User: The target is a glycosyl hydrolase family 38 C-terminal domain-containing protein from Planctomycetia, and the binder is a nanobody. Both chains are numbered sequentially from their first residue.
Target: MSELKHLEAIGPDATGLRTSMEWRNDRFAHVVDWIAGEQVFRLLESVEGTAEDFWPPSPALQDLSVEQRTQSRQVGVMVGMAGNSHWSMSMENDHLQRSLLFDVACRVADEEAGSLGTTYRSSVPVKIVDPIQKIAELSIAGRTCRIKIESTGRGELDDLEIDGNLIKITPTETPVSWPATVRWKYRLFG
Starting nanobody, the first reference: QVQLVESGGGLVQAGGSLRLSCAASGSTFSLIFMGWYRQAPGKERELVAAINLTKGKTYYADSVKGRFTISRDNAKNTVYLQMNSLKPEDTAVYYCAALDEVEDILYWGQGTQVTVSS

Predicted complex (target, then binder):
Amino acid sequence: MSELKHLEAIGPDATGLRTSMEWRNDRFAHVVDWIAGEQVFRLLESVEGTAEDFWPPSPALQDLSVEQRTQSRQVGVMVGMAGNSHWSMSMENDHLQRSLLFDVACRVADEEAGSLGTTYRSSVPVKIVDPIQKIAELSIAGRTCRIKIESTGRGELDDLEIDGNLIKITPTETPVSWPATVRWKYRLFG
Amino acid sequence: QVQLVESGGGLVQAGGSLRLSCAASGSTFSLIFMGWYRQAPGKERELVAAINLTKGKTYYADSVKGRFTISRDNAKNTVYLQMNSLKPEDTAVYYCAALDEVEDILYWGQGTQVTVSS
């Protein structure tokens, strides 16, 4: 079993984002922290299901590999299973933008699929600031970080919902034949 | 296809007011949001205000809260931006935007210049 330590998107001013993988019983959860020099502030934690959840609130990720794309760019790729569904998530840093891109997919075996998506619990206040471009802001002691839904190549944007301190990212794609791969992408900016 | 036509921009003194209009035409039956963005020279385009066309909920950038009001006329698929207490930093090209719920397509207008002189 490999273990991802973390991926960082830290700008020249020594601020930005870090995502870290944490093993939780039978799968990885991931957290996102705001980094300001030596200070670390928790922003997000993925909400994980259990082995009994065939359609967990976040991707069921059980293996990890990291690939260096360039001197400054890394991609972490995670895969796993829940029930008969196969889940994957890639994470890519961008130091210049202070951003982390998450590209998630689920291979769905048949039309009886349950809920798909990624759910985070926020440790800080969060609100929708642009319902048209699907952007939310996270507030950290006078600073802000953003979540933005990214297109998966169709022009359709997936759903971004805030329910108290829960952030739910849900694909809007509805398969018409099976098996099908459903994708959703989002970017965090520090 | 949706076409967005803005009007109402112009030159105004600081402290003054302007009202922008945006009319949507074409296949408008599934539009869910309309709103206004602005882009000043050398800056990113930013949301100013948006309104949910079904539920009426409004959204505002912090920089314009209390000064700007978005409203709509459902009969004509038109939204308005009432801009009061204008400041020189409000100077920008203002763009109308609309989001189609069914196709999840984002449409943009051509933009209208607002210039606030001191």
The structures and binding outcomes discussed here are all computed; none has been measured. What happens with F33M + A97L, one replacement in CDR1 and one in CDR3?

Expert: In the reference, F33 lies against the target's P131 and I132, while A97 only grazes I132. Predicted affinity decreases sharply, and the reference stays. The model no longer settles on a placement for the binder, so there are no new contacts to read. One possible reason is that leucine is too bulky for the spot alanine fills, but the pair can't be separated.

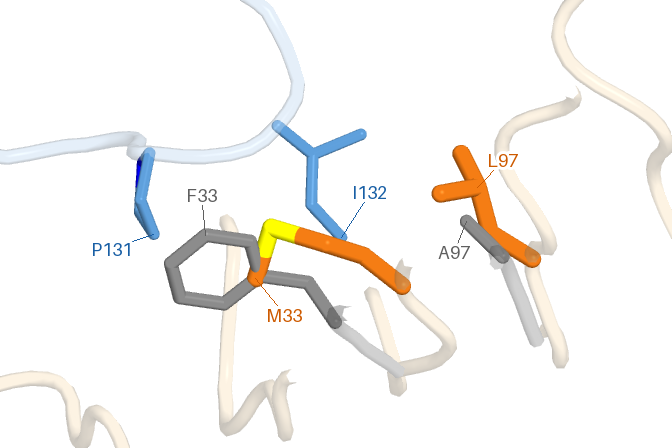
F33M + A97L near target residues P131 and I132, with the old side chains gray, the new ones orange and the target's residues blue. The close-ups each come from a single predicted structure, whose polar contacts are dashed; some don't hold up in repeat predictions, and the text doesn't count them.

User: Next is A50V + L99M. What do those two positions touch?

Expert: A50, in CDR2, sits against the target's P131 and I132, and L99, in CDR3, against I132. With both replaced, predicted affinity drops a long way and the reference is kept. Again no reliable placement emerges. Both new side chains are still nonpolar, so greasiness alone isn't enough here; shape or size probably matters too.

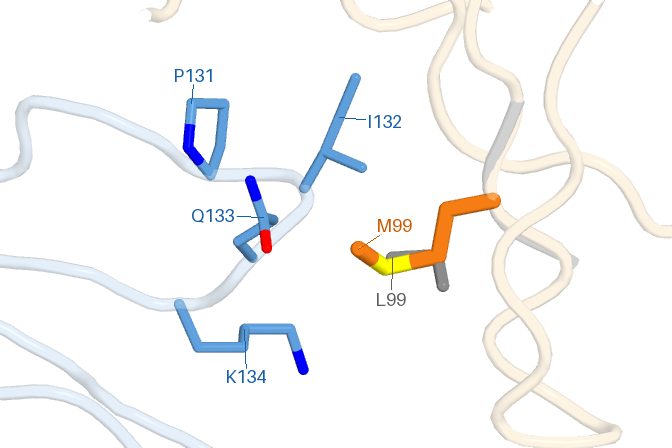
L99M, with the variant laid onto the earlier design's pose, near target residues P131, I132, Q133 and K134.

User: What about I32N + D104Y?

Expert: I32, in CDR1, has no steady contact with the target. D104, in CDR3, lies against the target's E156, acid beside acid. Predicted affinity increases, so this variant becomes the reference. N32 still makes no steady contact, but Y104 gains a backbone-to-backbone hydrogen bond with L157 and rests on D159 and T172. Removing a negative charge from beside E156 probably helps, though I32N could contribute as well.

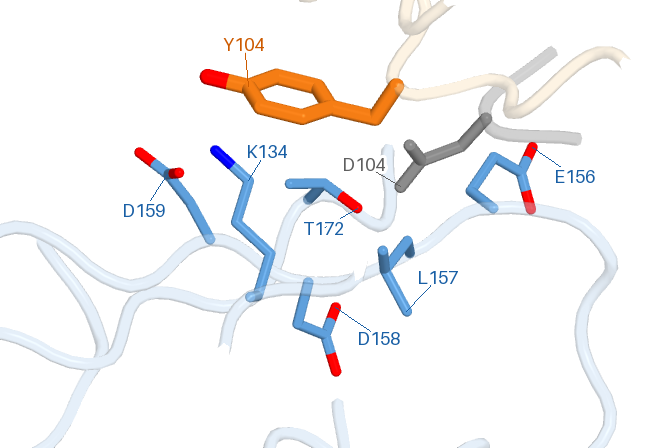
D104Y near target residues K134, E156, L157, D158, D159 and T172.

User: On that new reference, L99M returns, now with E101K. How does it do?

Expert: L99 touches I132, and E101 has no steady contact. Predicted affinity decreases, so the variant is dropped. The binder shifts: M99 keeps I132, K101 reaches E156 through both packing and a backbone-to-backbone hydrogen bond, and the binder's D62 forms a salt bridge with K127. But Y37 loses its packing on I132 and Q133, and Y104 loses its hydrogen bond with L157. The likely reading is that the gains don't repay the losses.

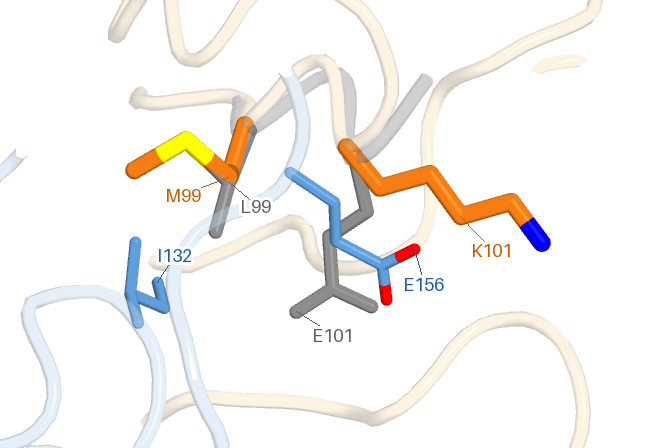
L99M + E101K, with the old binder laid onto the new pose, near target residues I132 and E156.

User: And F33Y + A97L?

Expert: F33 packs against P131 and I132, and A97 now rests on I132 too. Predicted affinity falls steeply; the reference is unchanged. The model finds no dependable pose. Tyrosine keeps the aromatic ring but adds a polar hydroxyl, while leucine adds bulk; either could be at fault.

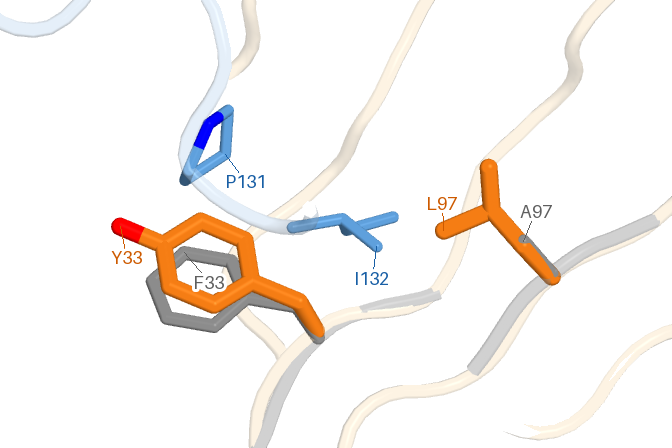
F33Y + A97L, with the variant laid onto the earlier design's pose, near target residues P131 and I132.

User: Position 97 comes up again in G35S + A97P. What does that pair do?

Expert: G35, in CDR1, just brushes I132, and A97 packs on it. This variant also brings a large decrease in predicted affinity, and the reference holds. The placement is lost. Proline stiffens a backbone and serine adds a side chain where glycine has none, so a disturbed loop is plausible, but the contacts can't confirm it.

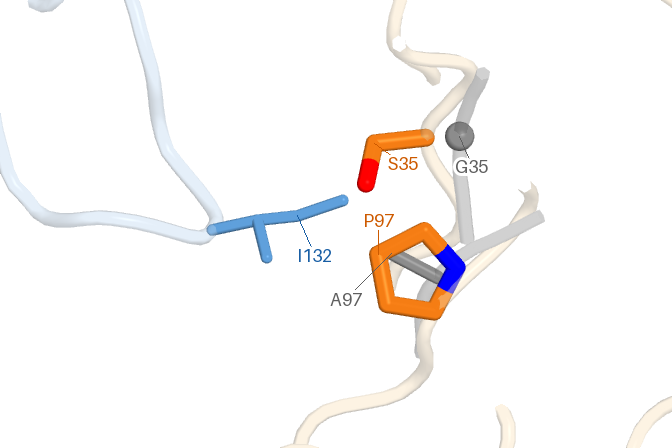
G35S + A97P, with the variant laid onto the earlier design's pose, near target residue I132.

User: Then G35W + Y104K, which puts a large ring at 35 and a positive charge at 104?

Expert: G35 has only that light touch on I132. Y104 holds the backbone hydrogen bond with L157 and packs on D159 and T172. Predicted affinity decreases greatly, and the reference remains. With no trustworthy pose, the lysine can't be shown to meet the acids nearby. Tryptophan's size in glycine's place is one likely problem.

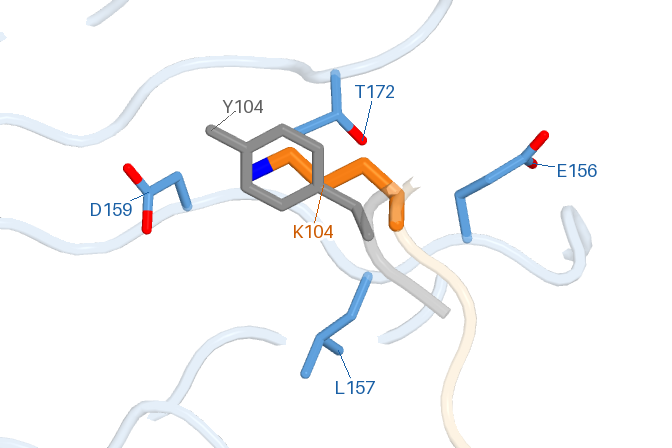
Y104K, with the variant laid onto the earlier design's pose, near target residues E156, L157, D159 and T172.

User: What about Y59W + Y104N?

Expert: Y59, in CDR2, packs on I128 and P131; Y104 has the contacts just described. Predicted affinity increases, and the reference now carries W59 and N104 along with N32. The pose shifts. W59 covers V129 and P131, and N104 packs on L157. Elsewhere, Y37 gains a hydrogen bond to Q133, E44 a salt bridge with R146, and L47 packing on P131, while F33 lets go of P131 and Y37 loses its packing on I132 and Q133. Tryptophan's broad ring probably suits this nonpolar patch, but the two replacements share the credit.

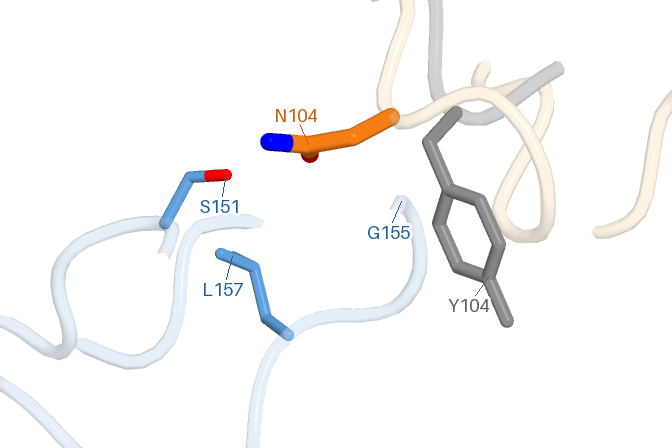
Y104N, with the old binder laid onto the new pose, near target residues S151, G155 and L157.

User: Now L99Q + N104K, both in CDR3?

Expert: L99 packs on I132 and N104 on L157. Predicted affinity drops sharply, leaving the reference in place. No firm pose survives. Glutamine is a poor match for greasy I132, which may be part of it; the lysine's share is unknown.

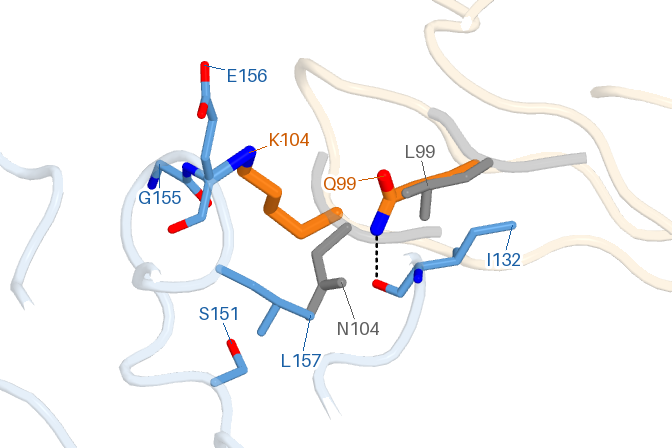
L99Q + N104K near target residues I132, S151, G155, E156 and L157.

User: How does A50I + E101K fare?

Expert: A50 packs on I132. E101 now touches E156 and shares a backbone-to-backbone hydrogen bond with it, despite their like charges. The result is a much lower predicted affinity, so the variant is rejected. The model can't place it with any confidence. Lysine should ease the charge clash, so the extra bulk of isoleucine is the likelier suspect, though that isn't isolated.

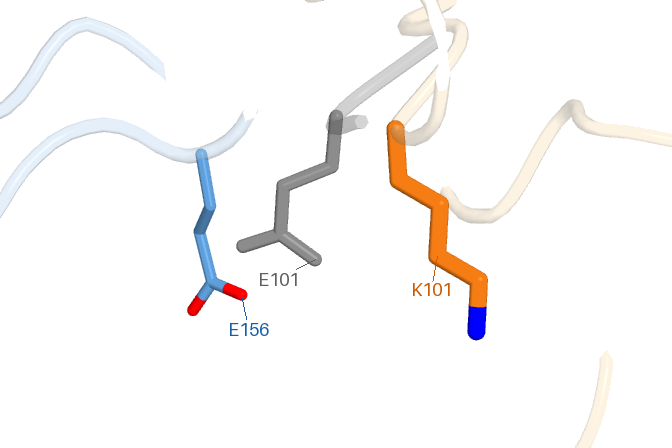
E101K near target residue E156.

User: And G35N + W59F?

Expert: G35 barely meets I132, while W59 packs on V129 and P131. Predicted affinity decreases by a wide margin; the reference stands. The binding pose dissolves. Phenylalanine is aromatic but smaller than tryptophan, and asparagine adds a polar side chain at a glycine. Either might do the damage.

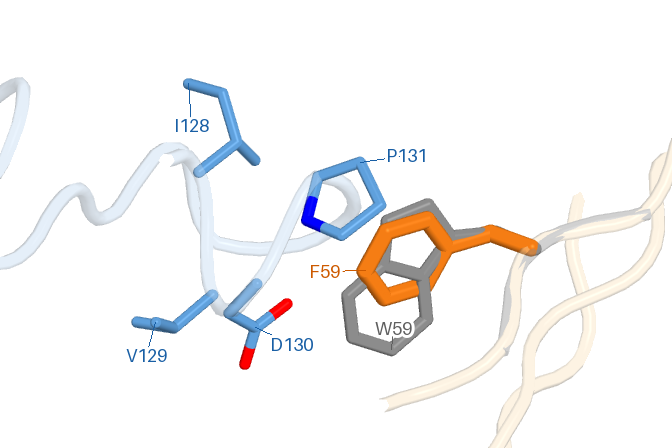
W59F, with the variant laid onto the earlier design's pose, near target residues I128, V129, D130 and P131.

User: S30N + E103T changes one residue in CDR1 and one in CDR3. Do they matter?

Expert: Neither S30 nor E103 has a steady contact with the target. Predicted affinity is essentially unchanged, and the reference is retained. N30 and T103 make no steady contact either, which fits the flat result, although E101 loses its packing on E156.

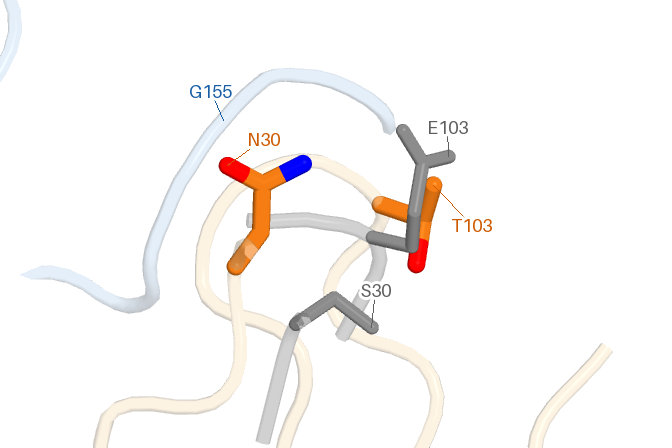
S30N + E103T near target residue G155.

User: What does A50E + V102I do?

Expert: A50 packs on I132, and V102, in CDR3, has a backbone-to-backbone hydrogen bond with E156. Predicted affinity falls far below the reference, which is kept. No stable placement is predicted. A charged glutamate facing I132 is an evident mismatch and a likely cause, but V102I can't be cleared.

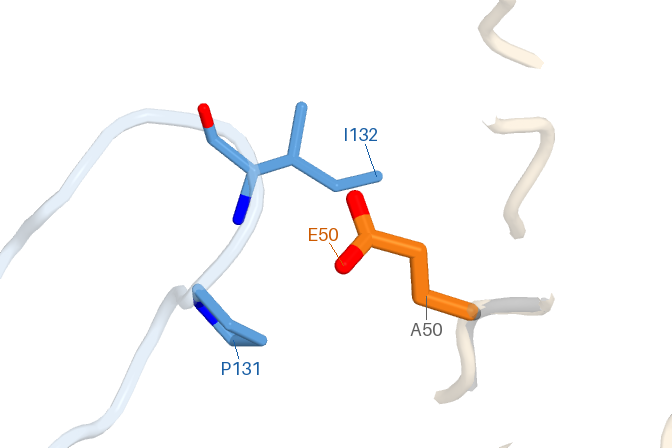
A50E, with the variant laid onto the earlier design's pose, near target residues P131 and I132.

User: Next, E101L + L106D?

Expert: E101 packs on E156 and hydrogen-bonds to it backbone to backbone; L106 packs on Q133. Predicted affinity decreases heavily, and the reference carries on. The pose can't be pinned down. L106D swaps a nonpolar side chain for a charged one, which may cost packing, while E101L removes a like charge near E156 without rescuing the variant.

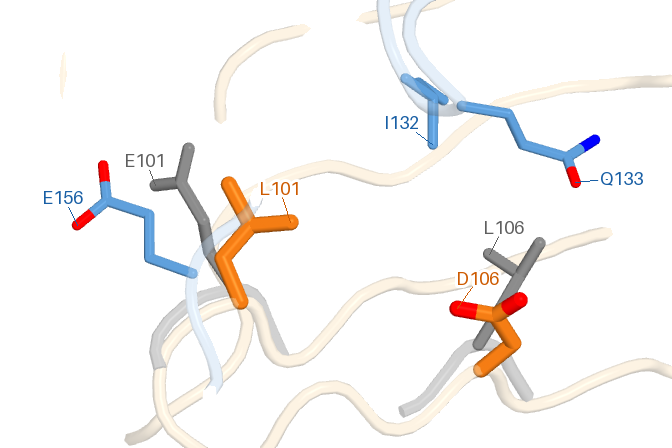
E101L + L106D, with the variant laid onto the earlier design's pose, near target residues I132, Q133 and E156.

User: And E103Y + L106N?

Expert: E103 has no steady contact, and L106 packs on Q133. Here too there is a large loss of predicted affinity, and the reference stays. The model offers no believable pose. Asparagine is more polar than leucine and tyrosine is bulky, so both are candidates.

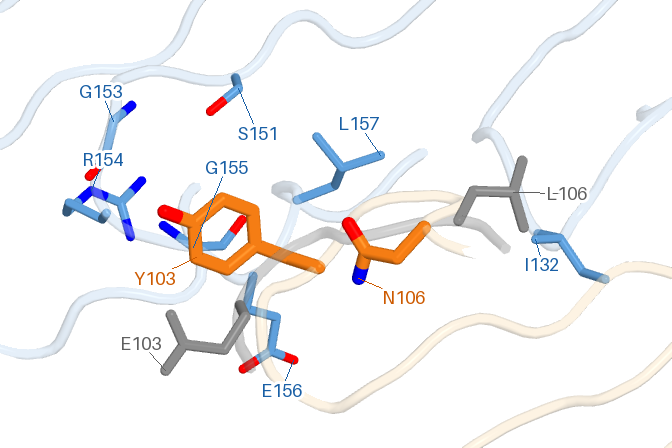
E103Y + L106N, with the variant laid onto the earlier design's pose, near target residues I132, S151, G153, R154, G155, E156 and L157.

User: F33S + L99M returns to two positions already tried. What happens this time?

Expert: F33 and L99 both pack on I132. Predicted affinity increases, and the reference now adds S33 and M99. S33 scarcely touches I132, while M99 still packs on it. N32 gains a hydrogen bond to E156, and the side chain of E101 bonds to the backbone of L157 and packs on that residue; N104 gives up its packing on L157. The new polar contacts probably outweigh the lost phenylalanine packing, but the two replacements aren't separated.

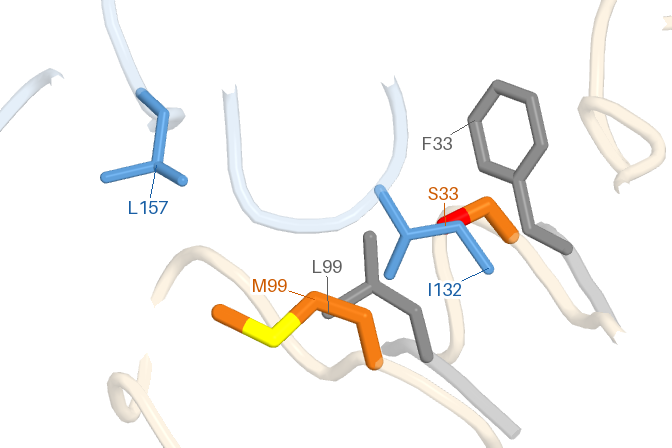
F33S + L99M near target residues I132 and L157.

User: What about N104D + L106V?

Expert: N104 now packs on S151, and L106 on Q133. Predicted affinity decreases, so the reference is unchanged. D104 and V106 keep those same contacts, and M99 even gains packing on L157, so the contacts don't explain the loss. Restoring a negative charge in a region that includes E156 is one possible reason.

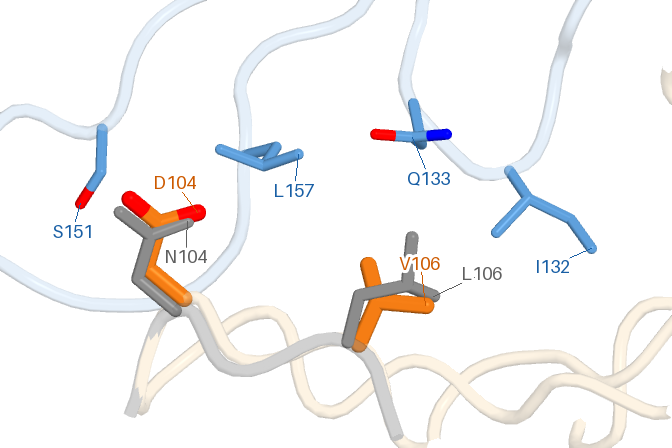
N104D + L106V near target residues I132, Q133, S151 and L157.

User: Which design comes out best overall, and what does this target want from a binder?

Expert: The best is the reference carrying I32N, F33S, Y59W, L99M and D104N, with a predicted affinity far above the starting design's.
Best design: QVQLVESGGGLVQAGGSLRLSCAASGSTFSLNSMGWYRQAPGKERELVAAINLTKGKTWYADSVKGRFTISRDNAKNTVYLQMNSLKPEDTAVYYCAAMDEVENILYWGQGTQVTVSS

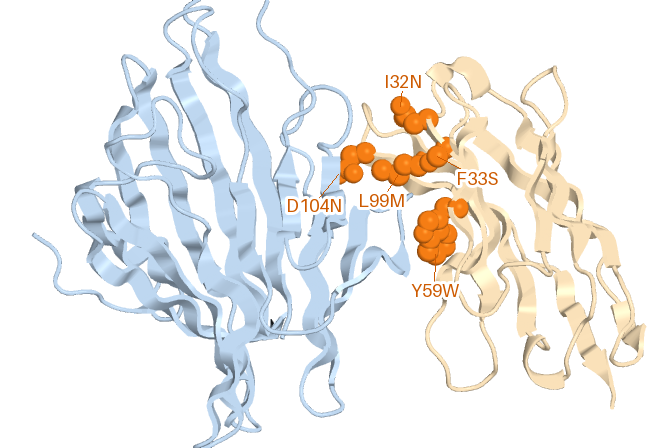
The whole complex, with the target pale blue, the binder pale orange and the side chains that differ from the start shown as orange spheres.

The predictions favor a binder that covers the target's nonpolar stretch around V129, P131 and I132 while meeting the charged and polar groups beside it. At 59, they favor a broad aromatic: tryptophan arrives in an improved variant, and phenylalanine in a failed one. At 99, a nonpolar side chain suits I132. Methionine succeeds only alongside F33S, having lost in two other pairings, so its value seems to depend on context.

Position 50 is best left as small alanine, since valine, isoleucine and glutamate all appear in failed variants. G35 and A97 also look intolerant of larger residues. Position 33 needn't be aromatic: serine is in the best design, whereas methionine and tyrosine failed, each alongside A97L. L106 is best kept, as aspartate, asparagine and valine all came with losses.

Toward the E156 loop, polar N32 and N104 fit the best predicted interface. At 104, lysine failed twice and aspartate looks unfavorable, always in company. E101 is worth keeping despite its like charge near E156, because its side chain reaches the backbone of L157. Around the edge, Y37 hydrogen-bonds to D130 and Q133, E44 pairs with R146, and D62 pairs with K127; none of these three was varied, so their importance is inferred from contacts alone.

What to avoid, then, is added bulk at 35, 50 and 97, and polar or charged side chains where the binder faces I132 at 50 and 99. Because every variant paired two replacements, these remain leanings, not isolated effects.